# Tuning an antibody Fv against a Streptomyces ABM domain protein

The target is an ABM domain-containing protein from Streptomyces, possibly a single domain of the full protein.

Target sequence: MEEHFVWVTTRRLRPGTLEEFERAWRPATYPQGLLRSYAYWSDDGQEVTGVSFWTSREACDAWRGSEPEAQRRAAMAPYVVEEREGFYRGRELAAPQR

The binder is an antibody Fv with a heavy chain (HC) and a light chain (LC), each numbered sequentially.

Starting design: VH: QVQLVQSGAEVKKPGASVKVSCKASGYTSTHYYMNWVRQAPRQGLEWMGMIFLLSGSARYAQKFKDRVTMTRDTSTSTVYMELSSLRSEDTAVYYCARFLVFGRDKDEEYWGQGTLVTVSS VL: DIVMTQTPLSLSVTPGQPASISCRSSESLVFSDGFTLLYWYLHKPGQPPQLLIYLASKRFSGVPDRFSGSGSGTDFTLKISRVEAEDVGVYYCMQDLELPFTFGGGTKVEIK

Backbone model:
């Protein structure tokens, strides 16, 4: 199980805006160096966590500073009350076979 | 073209419960919220709560919290609002609504036709 | 809760004359992105509420241009440049900045 650079974001949304946020959140193109991404939402849909795995910190940083990412953040802004982010090293854990 | 179609008018006695349905047609997503709003005679519009269609998680206005239950059936795109321990002041027209959220592909808002609930002894 | 206060409670207007309705919120309705989360509705008996204005000043699809909204922060105005018979009903402001969503008390508009 290979370890990768991981970028985690958590955003709290304006009430009732999940669908609109998700449309803004979806990237128009696949970022260079992105391996996998996962979207999680709280039970009431008011908090969204994104987890993305990257080939390197450099690839993630290049995307985070890119014009497409700036446009994506601007499109999300109408729906986001609060956000935070974290950076990690991580890997997928194998589940026990049944 | 989205439509919200509600169940028919109801007459109830004090202390009873009522369950109003709201079926959404022409819309397939479950990542949206259905709101419930009522208007009593001689009173203004009042937001009662909303339900997230996907999970059934609901948020209620404090005034109704102890008497209202919102549920849904994702297979039929139908939401329900049940109000218990009915009183005469609960006589109102009840609406389901999908409120406008800026930034949607189209600027759209949908309301059900309304359901009159009359509470009389 | 954000309290929405409308004035006047009722308004009697000669056909063809302008009308103006005020709404005041207990807290600023400006979101962090700069948009103002204030809406105007018209409610006619026997019909669902109709959205007229969103984001304080944007006219909803199909709404005549005689309707206009203005204001920011806590003070808002809906104007009808020439009142017509079809404009009779109760007008409400509403906010969706935070739960619970709240409506103003309403302003009844009648033709005299």
């Amino acid at each position: 199980m290979e370890e990768h650079f991981v970028w985690v974001t958590t955003r709290r949304l304006r009430p009732g805006t999940l669908e609109e946020f998700e449309r803004a959140w979806r990237p128009a193109t696949y970022p260079q160096g992105l391996l996998r991404s996962y979207a999680y939402w709280s039970d009431d849909g008011q908090e969204v966590t994104g987890v993305s795995f990257w080939t390197s910190r450099e690839a993630c940083d290049a995307w985070r500073g890119s014009e497409p990412e700036a446009q994506r953040r601007a499109a999300m802004a109408p729906y986001v009350v609060e956000e935070r982010e974290g950076f990690y090293r991580g890997r997928e854990l194998a589940a026990p076979q049944r | 073209q989205v439509q919200l179609v509600q169940s028919g008018a109801e007459v109830k006695k004090p202390g009873a419960s009522v369950k109003v349905s709201c079926k959404a047609s022409g819309y397939t997503s479950t990542h949206y919220y259905m709101n419930w709003v009522r208007q009593a005679p001689r009173q203004g519009l009042e937001w009662m709560g909303m339900i997230f269609l996907l999970s059934g998680s609901a948020r209620y206005a404090q005034k109704f919290k102890d008497r209202v239950t919102m549920t849904r059936d994702t297979s039929t795109s139908t939401v329900y609002m049940e109000l218990s321990s009915l009183r005469s002041e609960d006589t109102a027209v009840y609406y389901c609504a999908r409120f406008l959220v800026f930034g949607r592909d189209k600027d759209e808002e949908y309301w059900g036709q309304g359901t009159l609930v009359t509470v009389s002894s | 809760d954000i309290v929405m206060t409308q004035t006047p409670l009722s308004l009697s207007v000669t056909p063809g004359q302008p009308a103006s309705i005020s709404c005041r919120s207990s807290e600023s309705l400006v979101f962090s992105d700069g948009f103002t989360l204030l809406y105007w509705y018209l409610h006619k008996p026997g019909q669902p509420p109709q959205l007229l204005i969103y984001l304080a000043s944007k006219r909803f699809s199909g709404v005549p241009d005689r309707f206009s909204g203005s204001g920011s922060g806590t003070d808002f105005t809906l104007k009808i440049s020439r009142v017509e018979a079809e404009d009779v009903g109760v007008y409400y402001c509403m906010q969706d900045l935070e739960l619970p969503f709240t409506f103003g008390g309403g302003t009844k508009v009648e033709i005299k």

The site on the target includes the R14–T17 loop and the following helix, which displays L18, E19, E20, E22 and R23. It extends to W41 on a strand, the D43–Q46 loop and the A77–V81 segment.

All structures and binding effects described here are computed predictions, not experimental results. Each design makes one substitution in the parent, the best design so far, and is compared with it. A substitution carries forward only when its design becomes the parent.

## Design 1

Problem: HC R104, in CDR-H3, has no steady contact with the target. What does reversing its charge with R104E do?

Solution: Predicted binding is about the same, so the parent stays. HC E104 forms a salt bridge with target R23. Elsewhere, HC R98 pairs with target E20 and HC M50 meets target G16, yet these added contacts bring no clear benefit.

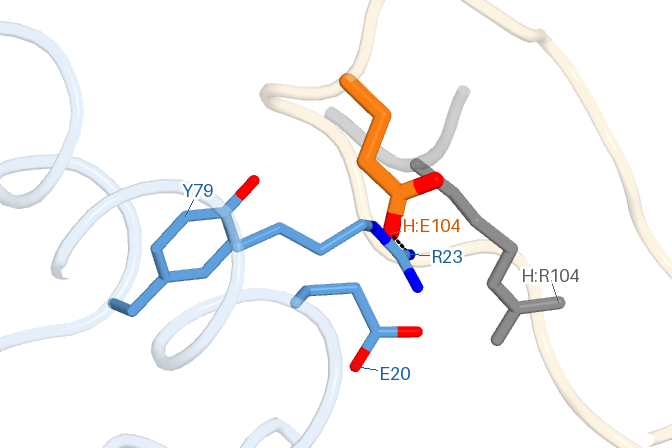
HC R104E, with the old side chain in gray, the new one in orange, and target E20, R23 and Y79 in blue. Each close-up shows one of several predicted models, with close polar atoms joined by dashes; the text follows the consensus of the predictions, so the two can differ.

## Design 2

Problem: HC Y32, in CDR-H1, only grazes target E19. How does Y32L fare?

Solution: It is expected to reduce affinity. No reliable pose emerges, but the aromatic ring may support the loop's shape despite its slight contact.

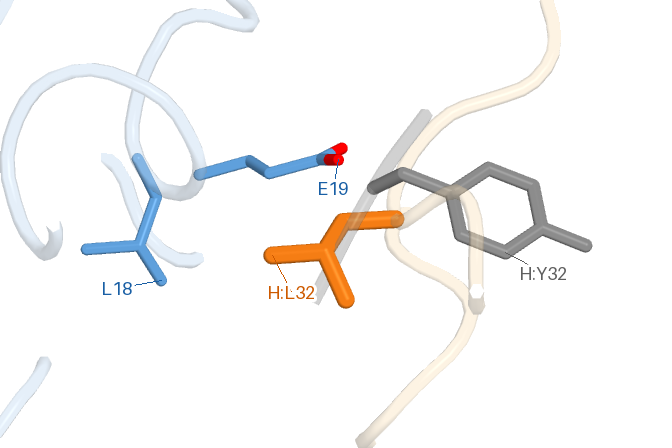
HC Y32L beside target L18 and E19.

## Design 3

Problem: LC L37, in CDR-L1, rests against target R14. What follows from L37W?

Solution: This is a far poorer predicted binder. Its pose is uncertain, though tryptophan is plausibly too bulky for the space beside the arginine.

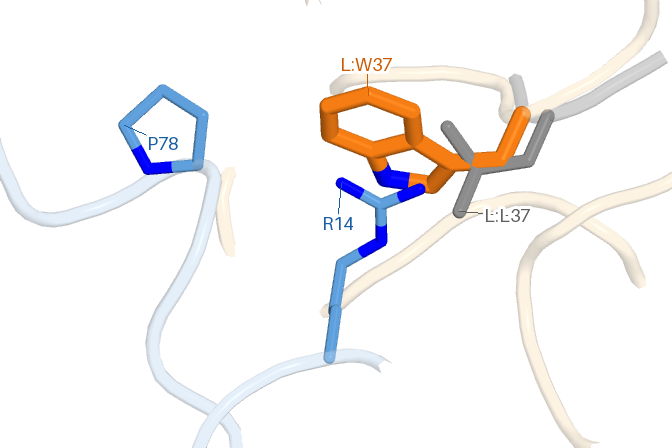
LC L37W with target R14 and P78.

## Design 4

Problem: HC G103, in CDR-H3, brushes target Y79. What happens when G103R adds a long, charged side chain?

Solution: The substitution is predicted to boost binding, and this design becomes the parent. HC R103 lies against target E20 and R23. The added packing and the nearby glutamate probably outweigh repulsion between the arginines.

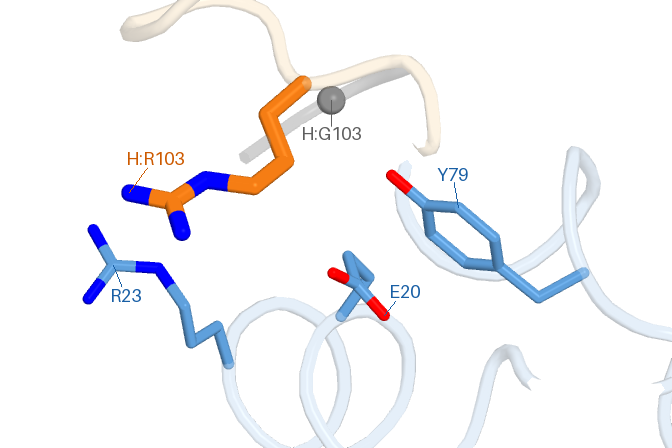
HC G103R with target E20, R23 and Y79.

## Design 5

Problem: HC F52, in CDR-H2, sits against target L18, D43, D44 and G45. How does the ring swap F52H affect binding?

Solution: Affinity is expected to be greatly reduced, and the complex cannot be placed with confidence. The smaller, more polar histidine likely covers the leucine and adjoining loop less well.

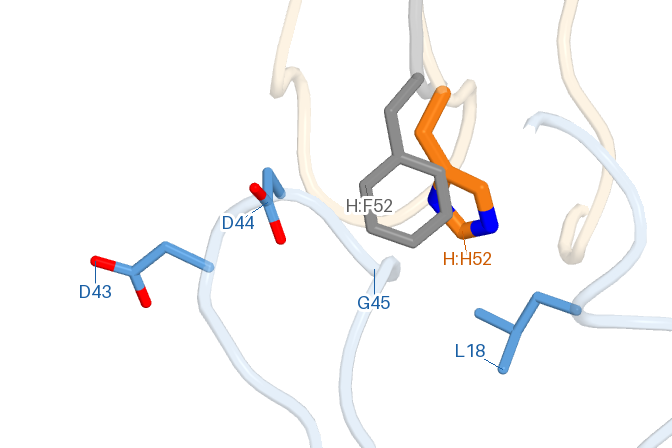
HC F52H among target L18, D43, D44 and G45.

## Design 6

Problem: HC S57, in CDR-H2, contacts target D44. What does the extra methyl group of S57T do?

Solution: Predicted affinity is essentially unchanged, and serine stays. Threonine keeps the contact and hydrogen bonds to target D43, perhaps merely replacing a bond to water.

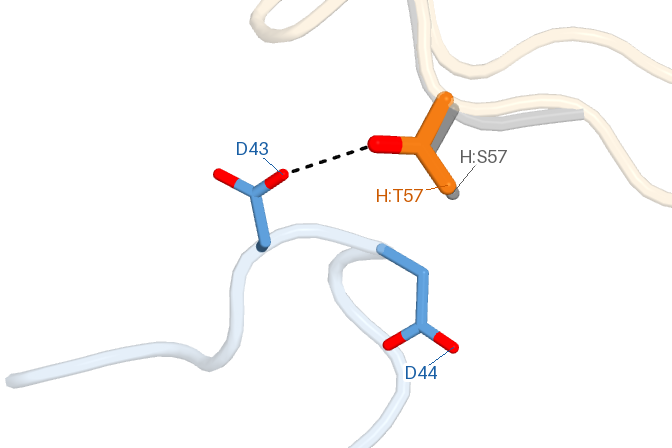
HC S57T beside target D43 and D44.

## Design 7

Problem: HC L54, in CDR-H2, leans on target W41. What is the effect of L54H?

Solution: It is expected to enhance affinity and is carried into the new parent. Histidine only skims target W41, so the contacts do not explain the gain.

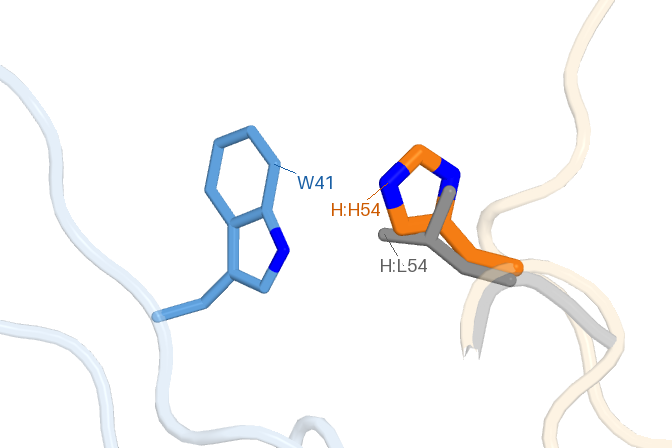
HC L54H beside target W41.

## Design 8

Problem: LC F35, in CDR-L1, makes no lasting contact with the target. How does F35N compare?

Solution: This design is a better predicted binder and takes over as parent. Asparagine has no lasting contact either, so any benefit is presumably indirect, perhaps through the loop's conformation.

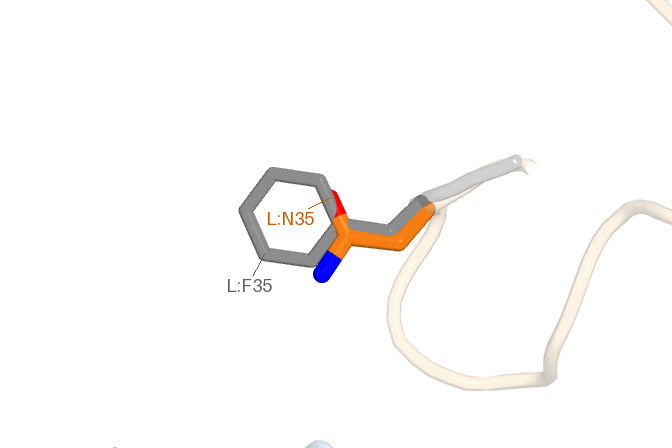
LC F35N, with no target residue near enough to draw.

## Design 9

Problem: LC D33, in CDR-L1, nestles against target A77 and P78. What does D33Y do?

Solution: It is predicted to diminish binding sharply. No dependable pose is available, but the large ring may not fit where the short aspartate does.

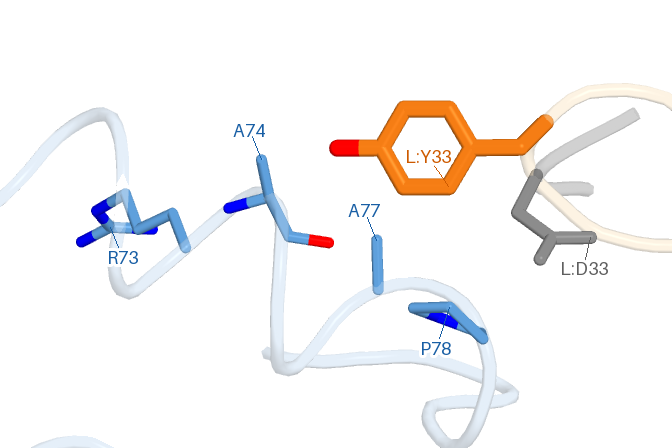
LC D33Y with target R73, A74, A77 and P78.

## Design 10

Problem: LC F101, in CDR-L3, presses against target P15. What comes of F101R?

Solution: The result is a much poorer predicted binder. Arginine hydrogen bonds to the backbone of target P15, while LC F31 loses touch with target Y79. A polar bond seems a poor trade for an aromatic face against proline.

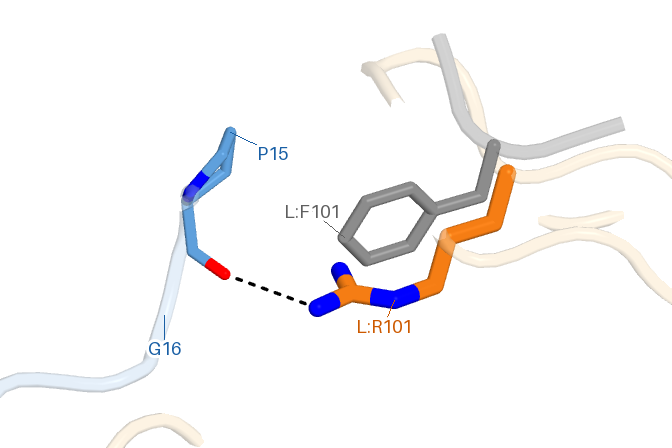
LC F101R beside target P15 and G16.

## Design 11

Problem: LC D96, in CDR-L3, forms a salt bridge with target R14. How does the neutral side chain of D96S perform?

Solution: This substitution is expected to reduce affinity greatly. Serine hydrogen bonds to target R14, and HC R103 no longer rests on target R23. The likely cause is that a hydroxyl cannot replace the charge pairing.

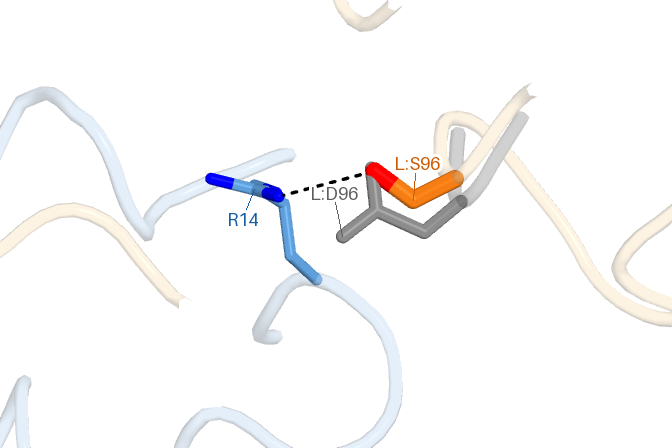
LC D96S beside target R14.

## Design 12

Problem: HC H31, in CDR-H1, lies against target L18, E22 and W41, hydrogen bonds to E22, and shares a backbone hydrogen bond with E19. What does H31T change?

Solution: Binding is predicted to diminish. Threonine makes only glancing contact with target L18 and E19, and is probably too short to span the helix and tryptophan.

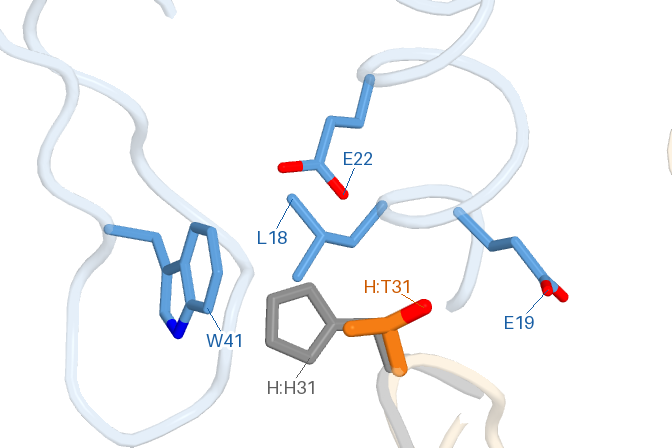
HC H31T with target L18, E19, E22 and W41.

## Design 13

Problem: LC F31, in CDR-L1, fits against target R14, P78, Y79, V80 and V81. How does F31V fare?

Solution: It gives a far poorer predicted binder. Valine holds no steady contact, HC M50 parts from target P15 and G16, and HC R103 loses its packing with target R23. The ring appears to seat the wider interface.

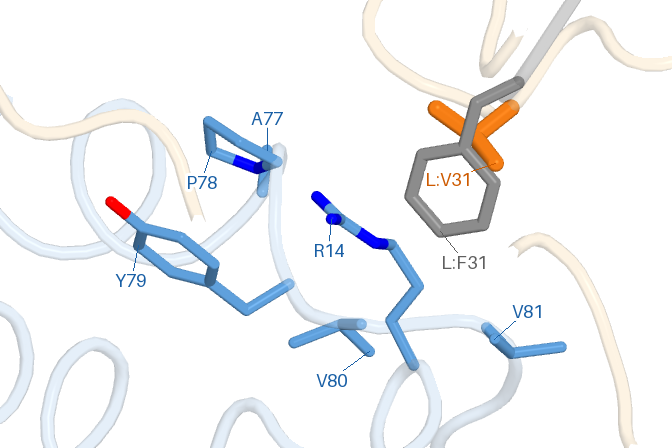
LC F31V with target R14 and A77 through V81.

## Design 14

Problem: LC D96 still pairs with target R14 in the parent. What if D96G removes the side chain?

Solution: Predicted binding is greatly diminished. Glycine scarcely reaches target R14, although LC Y39 now hydrogen bonds to that arginine. As with serine, a neutral partner apparently cannot stand in for the negative charge.

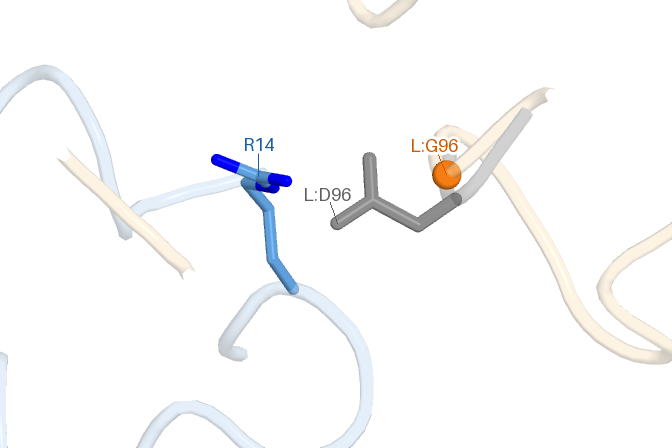
LC D96G beside target R14.

## Design 15

Problem: HC V101, in CDR-H3, is tucked against target T17, E20 and Y79. What does the added carbon of V101I do?

Solution: It is expected to reduce affinity. Isoleucine retains only a faint contact with target E20, and HC R103 stops packing against target R23. This suggests that the larger side chain displaces the loop.

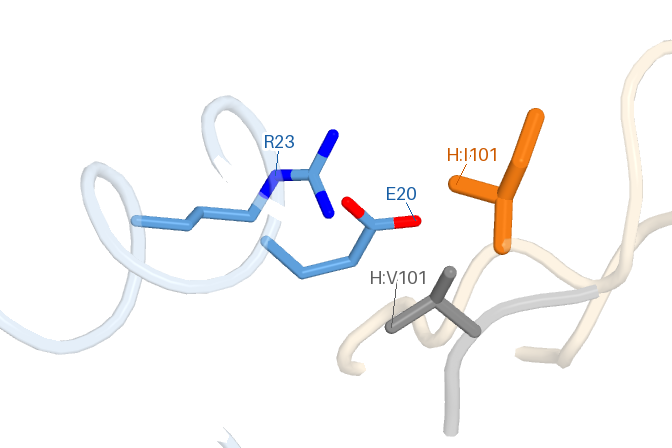
HC V101I with target E20 and R23, the old binder overlaid on the new pose.

## The final design

The best design carries HC G103R, HC L54H and LC F35N. It is a far better predicted binder than the start, with moderate confidence in its modelled interface.

Final sequence: VH: QVQLVQSGAEVKKPGASVKVSCKASGYTSTHYYMNWVRQAPRQGLEWMGMIFLHSGSARYAQKFKDRVTMTRDTSTSTVYMELSSLRSEDTAVYYCARFLVFRRDKDEEYWGQGTLVTVSS VL: DIVMTQTPLSLSVTPGQPASISCRSSESLVFSDGNTLLYWYLHKPGQPPQLLIYLASKRFSGVPDRFSGSGSGTDFTLKISRVEAEDVGVYYCMQDLELPFTFGGGTKVEIK

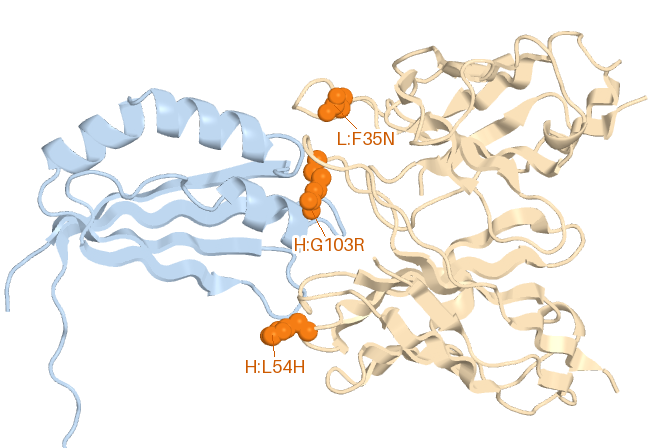
The final complex, with the target in pale blue, the binder in pale orange and the changed side chains as orange spheres.

## What does this target want from a binder?

The predictions favor a negative charge at LC 96 facing target R14, with leucine at LC 37 alongside. They also favor phenylalanine at LC 31 against target R14 and P78–V81, at LC 101 against target P15, and at HC 52 against target L18 and D43–G45.

Near the target's helix, the preferred residues are histidine at HC 31, tyrosine at HC 32, compact valine at HC 101 and arginine at HC 103. Salt bridges from HC R98 to target E19 and E20, and from HC D105 to target R23, also feature in the model, though these positions are untested. At HC 54 and LC 35, polar histidine and asparagine are favored over the original hydrophobic residues.

The predictions argue against bulky replacements at LC 33 and LC 37, a larger side chain at HC 101, and trading aromatic packing or the salt bridge to target R14 for a hydrogen bond.